Fitting a nanobody to a winged helix protein

Our target is a bacterial protein containing a winged helix DNA-binding domain.

Target sequence: MTERLRTQDDVPVGRLRGFRPRVRSIDSHADPSSPLNLDKLIHERLRLAIVSSLAVQDKLSFNDLKSLLRTTDGNLSVHARKLEDAGYISCTKTFEGRLPRSEYSLTRAGRVALERYLGHMEALITATRTGSPKPEEPKLP

Starting nanobody: QLQLVESGGGLVQAGGSMRLSCAASRNIGTFEVGWHRQAPGKQRELVAKIFLIFTAYADSVKGRFTISRDNTKNTVYLQMNSLKVEDTAVYYCAALRISTLERYWGQGTQVTVSS

Computed backbone of the complex, before any changes:
């Protein structure tokens, strides 16, 4: 005896007046062009500049970074600390004569994160530029 | 596989100018791209490199050489001004994937600066 289940799967047509689409959450892991995939630590103008400059200049001192990025001691210190705490940059203490000197370098984790960030930005730009052959039918990956 | 092809080399008189080009077989916008040079009997040395908008230059070429890129053409340029006989070398383009540090080289182009 198979009685049809009394479910509410199918909303009657009359109840769908007004054409209210169902709200769908954005799954940031499923869409590489989603801005929600952007690395929050790198997606800040000073932090992006710090990691990018260290990709070109293997080592930069605190004063080198301050001059290059034209920022203040306090502003640089806060952002460099956030990157260091995340493991994206490292700081090595050295000496210039008797004066202590902090030198920063980009870590392997920092290089991977920066490349991933740039890839996400490129995907976002490409999606707007090509009109992307649209996520057509869900038939294709 | 990334392929790099240099062009623009040749003979130039001291004080002259020359522009080298490095054409990539695919998008290199996320690569660090550089120019290196090797003079006869010497080791290859970095001349200039670019990543995004950031550049770095060897002291011997600062103020005379300019590295730039055109991502729409997947091409990186080296503008060389005020050339000296000491700039005579084979110039190589190199692209570095920053995540892995894997480096790809071009075949090189000869630059000869005559007095």
């Amino acid at each position: 005896m198979t009685e049809r289940l009394r479910t509410q799967d199918d909303v009657p047509v009359g109840r769908l007046r007004g054409f209210r689409p169902r709200v769908r959450s954005i799954d940031s892991h499923a869409d590489p062009s989603s801005p929600l995939n952007l690395d929050k630590l790198i997606h800040e103008r000073l932090r992006l500049a710090i990691v990018s400059s260290l990709a070109v200049q293997d080592k930069l001192s605190f004063n080198d970074l301050k001059s290059l990025l034209r920022t203040t001691d306090g502003n640089l210190s806060v952002h460099a600390r956030k990157l260091e705490d995340a493991g994206y940059i490292s700081c090595t203490k050295t000496f210039e004569g008797r004066l202590p000197r902090s030198e920063y370098s980009l870590t392997r984790a920092g290089r991977v994160a920066l490349e991933r960030y740039l890839g996400h930005m490129e995907a976002l730009i490409t999606a707007t530029r090509t009109g992307s052959p649209k996520p057509e039918e869900p038939k294709l990956p | 596989q990334l392929q790099l092809v240099e062009s623009g080399g040749g003979l130039v008189q001291a004080g002259g100018s020359m522009r080298l080009s490095c054409a990539a077989s695919r998008n290199i916008g996320t690569f660090e791209v550089g120019w290196h040079r090797q003079a006869p009997g010497k080791q290859r040395e970095l001349v200039a490199k670019i990543f995004l908008i950031f550049t770095a230059y060897a002291d011997s070429v600062k103020g005379r050489f300019t590295i730039s890129r055109d991502n729409t053409k997947n091409t990186v340029y080296l503008q060389m001004n005020s050339l000296k006989v000491e700039d005579t070398a084979v110039y190589y383009c190199a692209a570095l994937r920053i995540s892995t540090l894997e480096r790809y080289w071009g075949q090189g182009t000869q630059v000869t600066v005559s007095s």

The site is mostly helical. Target Leu48, Ala55, Val56, Leu114 and Leu118 offer nonpolar surface, while Asp58, Arg111, Glu115 and Glu122 supply charge. All three of the nanobody's binding loops, the CDRs, reach the site.

All structures and outcomes here are computed, and none has been tested experimentally. Numbering is sequential along each chain and follows no antibody scheme. Residues belong to the nanobody unless marked as the target's. Each round is compared with the parent sequence, the best design up to that point.

Round 1. Would valine in place of Phe51 and aspartate in place of Ile53, both in CDR2, be preferred over the starting design?

Prediction: Yes, the variant should bind better, and it becomes the parent sequence. Phe51 spans target Ser52, Ala55, Val56, Leu114 and Leu118, whereas valine rests only on Val56. Neither residue at position 53 makes steady contact. The nanobody shifts and loses salt bridges to target Asp58 and Glu115, but Leu52 reaches target Leu48 and the Ile98 backbone hydrogen-bonds to target Glu115. Less bulk may let the loops settle better, though the two edits cannot be separated.

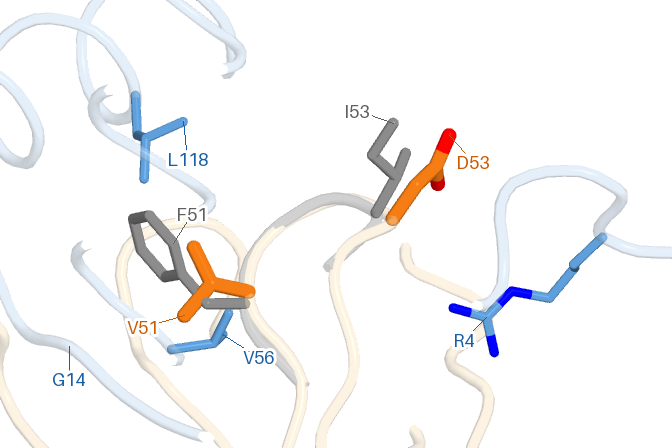
Valine in place of Phe51 and aspartate in place of Ile53 are shown with target Val56 and Leu118, old side chains gray, new ones orange and target residues blue. The close-ups each come from a single predicted structure, whose polar contacts are dashed; some don't hold up in repeat predictions, and the text doesn't count them.

Round 2. Is phenylalanine in place of Lys49, with leucine in place of Thr55, neutral for binding?

Prediction: No, these CDR2 edits look highly detrimental and are dropped. In the parent sequence, Lys49 grazes target Val56 and Thr55 has no steady partner. The variant cannot be placed reliably on the target, so contacts offer no explanation.

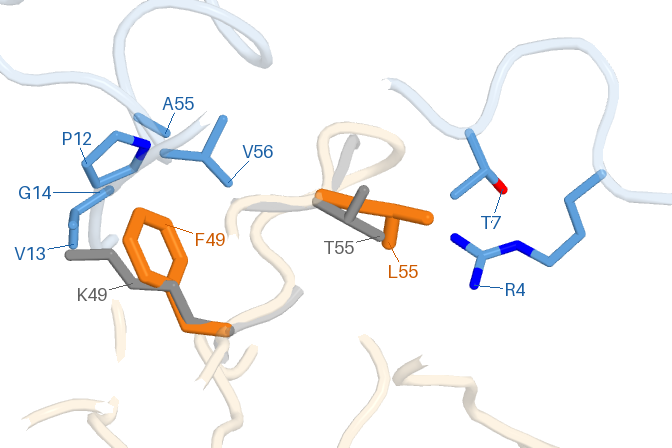
Phenylalanine in place of Lys49 and leucine in place of Thr55 are overlaid on the earlier pose, with target Ala55 and Val56.

Round 3. Might valine in place of Leu52 and methionine in place of Thr55 weaken binding?

Prediction: Yes, poorer binding is expected, and the parent sequence stands. Valine keeps target Leu118 but trades target Leu48 for Ser52, while methionine only brushes target Val56. Leucine's longer nonpolar reach may matter more than the gains elsewhere, which include a restored salt bridge from Arg97 to target Glu115.

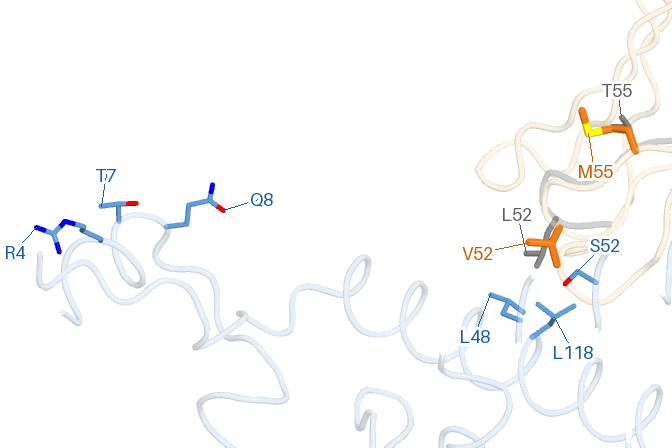
Valine in place of Leu52 and methionine in place of Thr55 appear with target Leu48, Ser52 and Leu118.

Round 4. Would phenylalanine in place of Leu52 and serine in place of Asp53 be preferred for engaging the target?

Prediction: No, the parent sequence should bind far better. Leu52 lies against target Leu48 and Leu118, and Asp53 has no steady contact. The variant finds no convincing pose. A ring may fit poorly between those leucines, but either edit could be responsible.

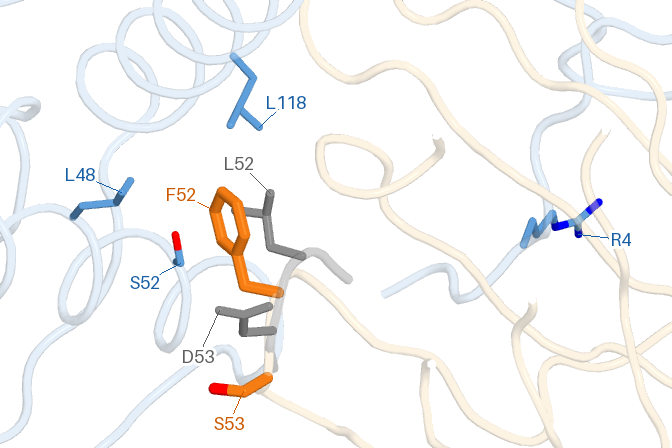
Phenylalanine in place of Leu52 and serine in place of Asp53 appear with target Leu48, Ser52 and Leu118.

Round 5. Is tyrosine in place of Phe31, in CDR1, a neutral edit?

Prediction: No, it is computed to be very harmful and is discarded. Phe31 has no lasting contact with the target, yet one added hydroxyl leaves the binding mode uncertain. Perhaps this side chain supports the loop's shape.

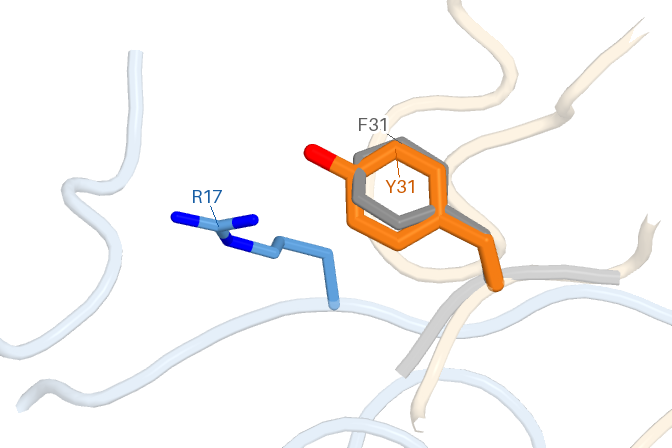
Tyrosine in place of Phe31 is overlaid on the earlier pose, with target Arg17.

Round 6. Might tyrosine in place of Glu32, also in CDR1, make the nanobody bind more poorly?

Prediction: Yes, much poorer binding is expected, so the edit is dropped. Glu32 just skims target Ala55 and Val56, and with tyrosine no dependable pose emerges. There may be too little room for a rigid ring.

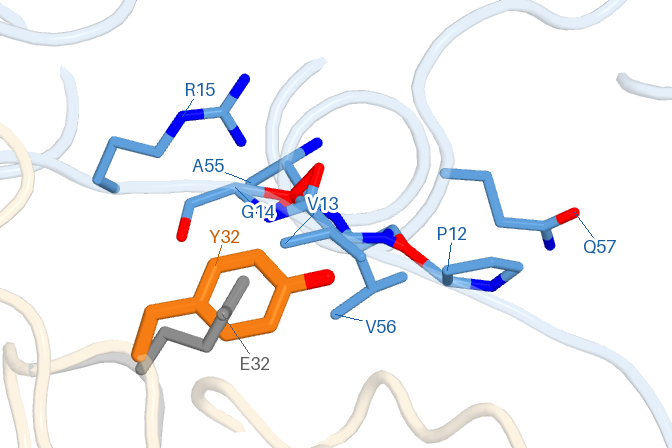
Tyrosine in place of Glu32 is overlaid on the earlier pose, with target Ala55, Val56 and Gln57.

Round 7. Would glycine in place of Asp53 be preferred over the parent sequence?

Prediction: No, the parent sequence should bind better. Neither residue holds the target, but the pose moves. Leu52 leaves target Leu48, Ile98 loses its backbone hydrogen bond to target Arg111, and Thr30 takes over from Asn27 in bonding to target Glu122. Glycine's flexibility may loosen the loop.

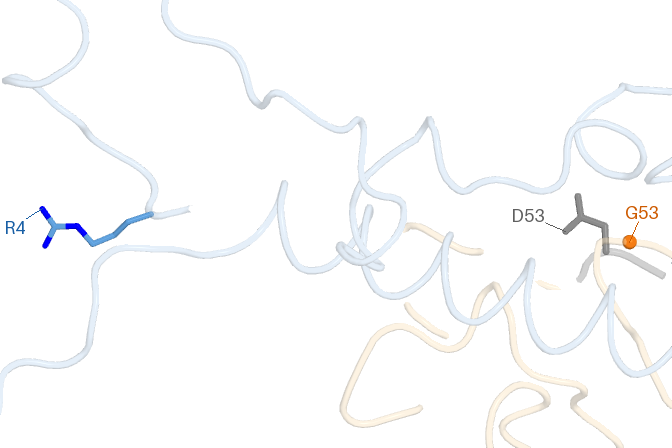
Glycine in place of Asp53 appears with target Arg4.

Round 8. Is phenylalanine in place of both Ile50 and Tyr57, in CDR2, neutral for binding?

Prediction: No, a large loss is expected, and neither edit is kept. Ile50 only grazes target Val56, and Tyr57 has no steady partner. Such sparse contacts do not explain why the variant lacks a reliable pose.

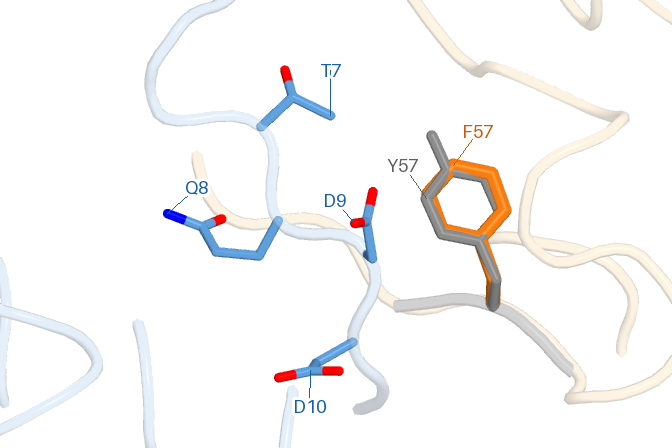
Phenylalanine in place of Tyr57 is overlaid on the earlier pose, with target Thr7 through Asp10.

Round 9. Might histidine in place of Phe31 and leucine in place of Tyr57 weaken binding?

Prediction: Yes, weaker binding is expected, and the parent sequence stays. The pose shifts, although neither position steadily touches the target before or after. The effect is presumably indirect.

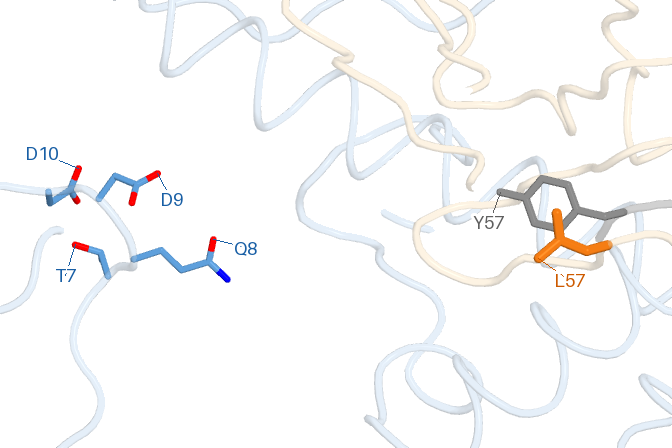
Leucine in place of Tyr57 appears with target Thr7 through Asp10.

Round 10. Would valine in place of Phe54, in CDR2, be preferred for engaging the target?

Prediction: Yes, it should bind better, and the edit joins the parent sequence. Phenylalanine lies on target Ala49, Ser52 and Ser53. As the pose adjusts, valine keeps both serines and exchanges target Ala49 for Val56. A compact, branched side chain seems to suit this helix face better than a broad ring.

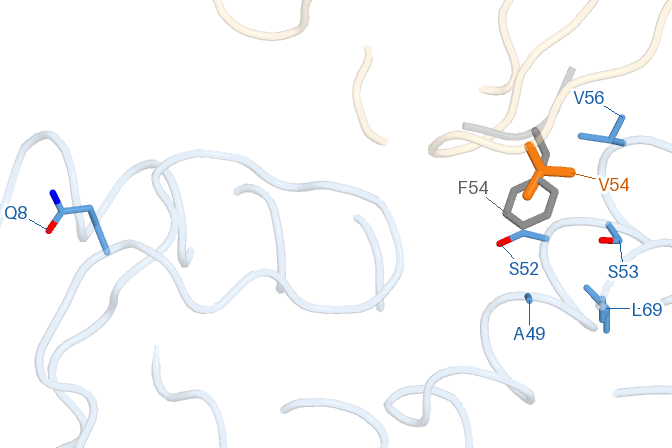
Valine in place of Phe54 appears with target Ala49, Ser52, Ser53 and Val56.

Round 11. Is phenylalanine in place of Val51, with glycine in place of Leu101 in CDR3, a neutral change?

Prediction: No, it should be strongly detrimental, and both edits are dropped. Val51 now sits on target Ala55 and Val56, whereas the ring covers target Ser52, Val56, Leu114 and Leu118. Glycine gives up leucine's contact with target Arg111. In the shifted pose Ile98 also loses that arginine, and Thr30 and Arg97 replace Asn27 at target Glu122. Both edits may help pull CDR3 out of position.

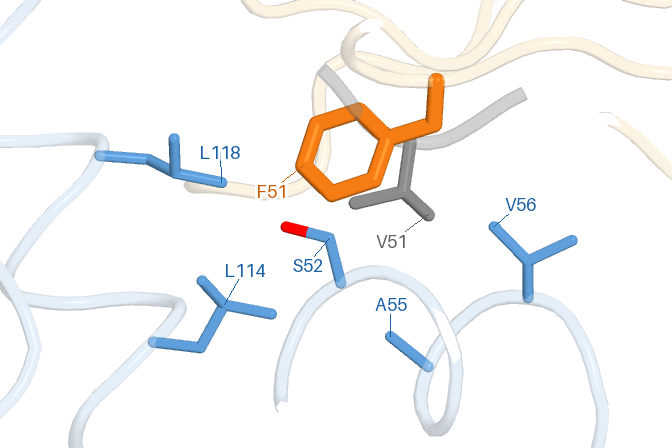
Phenylalanine in place of Val51 appears with target Ser52, Val56, Leu114 and Leu118.

Round 12. Might arginine in place of Glu32 and tyrosine in place of Leu101 give poorer binding?

Prediction: No, better binding is expected, and both edits are carried forward. Where glutamate hardly reaches target Ala55 and Val56, arginine hydrogen-bonds to their backbone and forms a salt bridge with target Asp58. Tyrosine leans on target Arg111 as leucine does, and Ser99 gains a backbone hydrogen bond to that arginine. Reversing the charge near an aspartate is a plausible cause, although neither edit is tested alone.

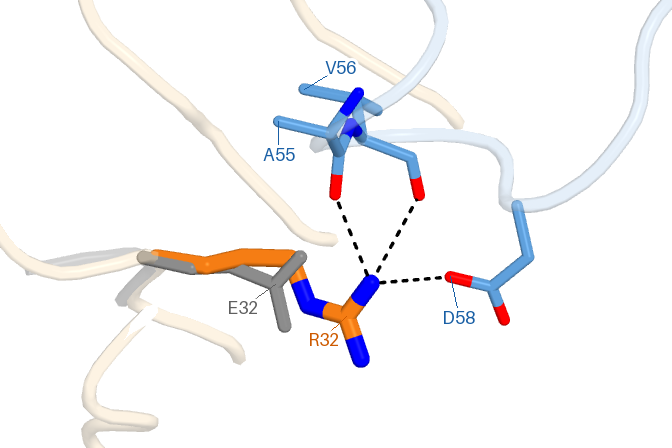
Arginine in place of Glu32 appears with target Ala55, Val56 and Asp58.

Round 13. Would tyrosine in place of Val51 be preferred over the parent sequence?

Prediction: No, the parent sequence should bind far better. Tyrosine keeps target Ala55 and Val56 and adds Leu114 and Leu118. However, the nanobody moves and loses hydrogen bonds from Asn27 to target Glu122, Arg32 to target Val56, and Ile98 to target Glu115. This single edit suggests that a ring here gains local packing at the expense of the wider fit.

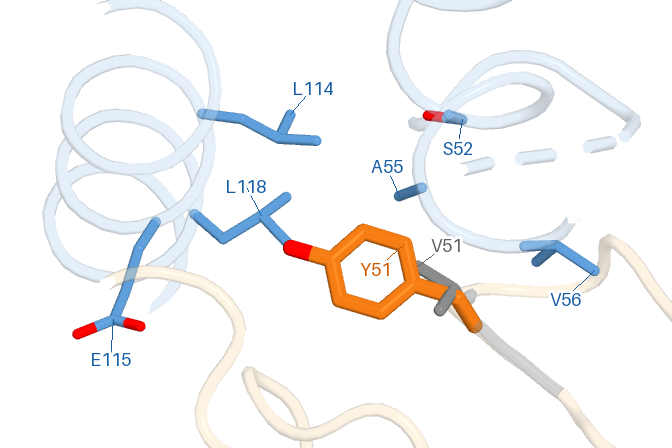
Tyrosine in place of Val51 appears in the new pose, with target Ala55, Val56, Leu114 and Leu118.

Round 14. Is isoleucine in place of Asn27 in CDR1, with tyrosine in place of Leu52, neutral for binding?

Prediction: No, modelled binding falls sharply, and the pair is discarded. Isoleucine cannot make asparagine's hydrogen bond to target Glu122 and finds no other steady partner. Tyrosine loses target Leu48 and only brushes Leu118. Either loss could contribute.

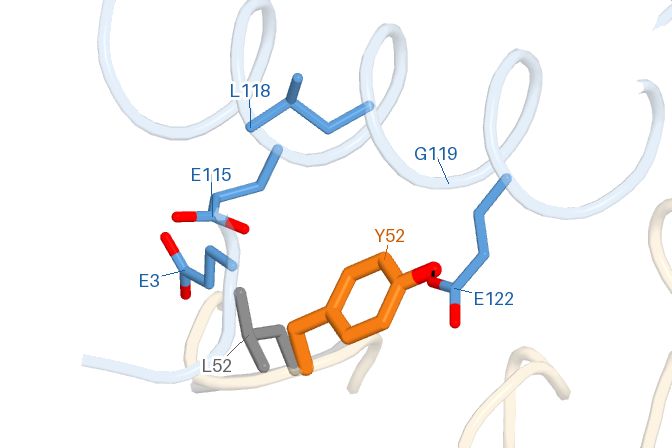
Tyrosine in place of Leu52 appears in the new pose, with target Glu115, Leu118 and Glu122.

Round 15. Might tyrosine in place of Arg32 and phenylalanine in place of Leu52 weaken binding?

Prediction: Yes, far weaker binding is expected, and the parent sequence stands. The edits remove the arginine paired with target Asp58 and the leucine seated on target Leu48 and Leu118. No trustworthy pose results, just as in rounds 4 and 6, which try these rings separately.

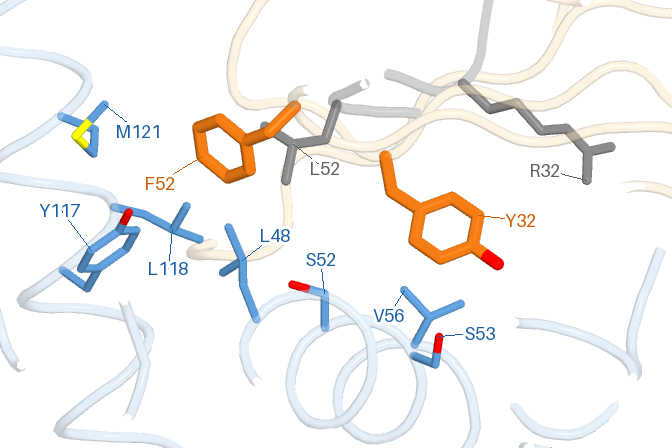
Phenylalanine in place of Leu52 and tyrosine in place of Arg32 appear with target Leu48, Val56 and Leu118.

Round 16. Would asparagine in place of Val54 and methionine in place of Ala56, both in CDR2, be preferred?

Prediction: No, the parent sequence should bind much better. Val54 covers target Ser52, Ser53 and Val56, and Ala56 meets target Gln57. The variant's placement is uncertain, so we can only suspect unwelcome polarity at position 54 or crowding at 56.

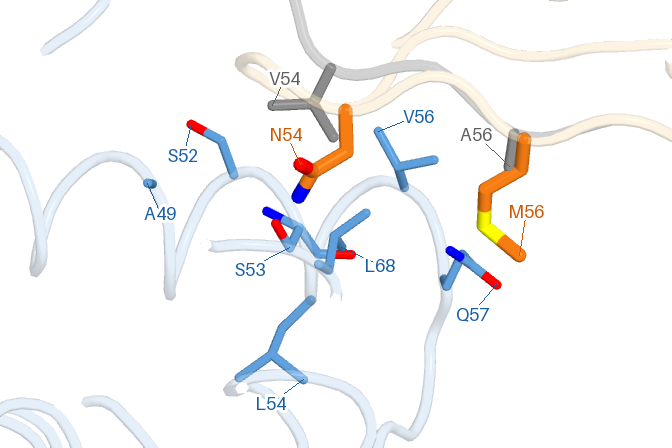
Asparagine in place of Val54 and methionine in place of Ala56 are overlaid on the earlier pose, with target Ser53, Val56 and Gln57.

Round 17. Is serine in place of Thr30 in CDR1, with arginine in place of Tyr101, a neutral change?

Prediction: Yes, binding should be about the same, and the parent sequence is retained. Serine touches target Leu118 as threonine does. Arginine still lies against target Arg111, and that packing may offset the repulsion between like charges.

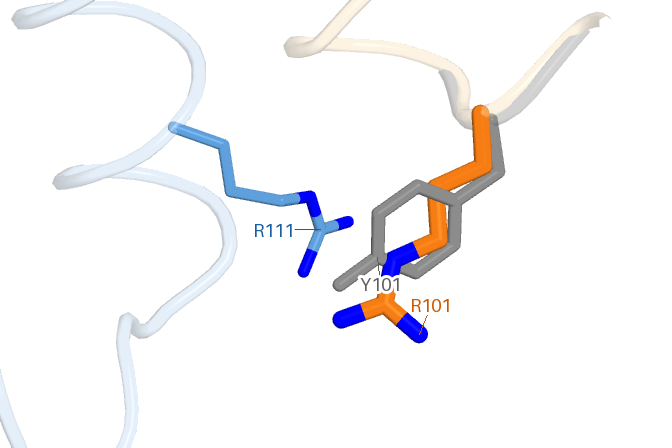
Arginine in place of Tyr101 appears with target Arg111.

Round 18. Might isoleucine in place of Thr55 and threonine in place of Ile98 give poorer binding?

Prediction: Yes, much poorer binding is expected, and neither edit is kept. Thr55 merely grazes target Val56, but Ile98 in CDR3 rests on target Arg111 and bonds through its backbone to target Arg111 and Glu115. A smaller, polar side chain may unsettle that arrangement, though without a reliable pose the cause remains open.

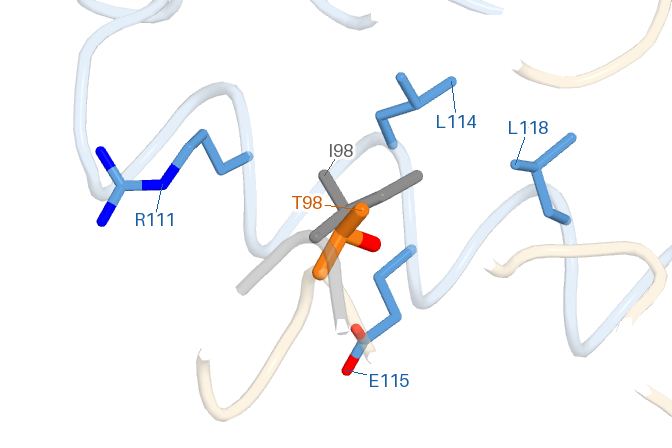
Threonine in place of Ile98 is overlaid on the earlier pose, with target Arg111 and Glu115.

The best design overall comes from round 12 and carries Arg32, Val51, Asp53, Val54 and Tyr101. Its interface is modelled with confidence, and it is predicted to bind far better than the starting nanobody.

Final sequence: QLQLVESGGGLVQAGGSMRLSCAASRNIGTFRVGWHRQAPGKQRELVAKIVLDVTAYADSVKGRFTISRDNTKNTVYLQMNSLKVEDTAVYYCAALRISTYERYWGQGTQVTVSS

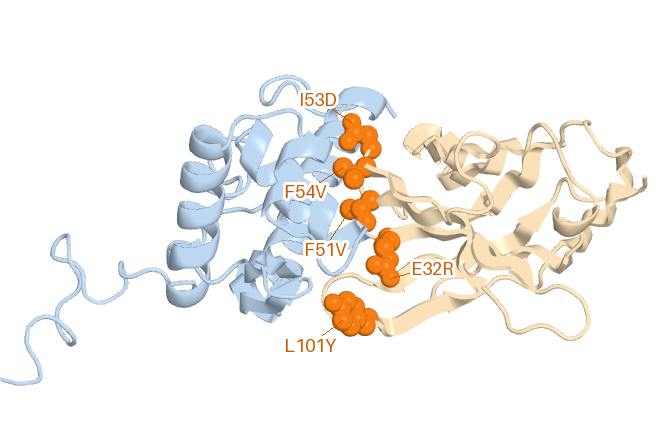
The final complex is shown with the target pale blue, the nanobody pale orange and the edited side chains as orange spheres.

So what does this target want from a binder? The predictions favor a modestly sized aliphatic center in CDR2: Val51 and Val54 around target Val56, and Leu52 reaching target Leu48 and Leu118. Around it they favor polar anchors, with Arg32 pairing with target Asp58, Lys49 bonding to the backbone of target Val56, and Asn27 bonding to target Glu122. In CDR3, Ile98 and Ser99 hold target Arg111 and Glu115, largely through backbone hydrogen bonds, while a large side chain at position 101 lies against that arginine.

The predictions disfavor the aromatic rings tried at nanobody positions 32, 51 and 54, and probably at 52, where the evidence comes only from paired edits. They also favor keeping Phe31 and avoiding glycine at position 53, even though neither position makes steady contact with the target.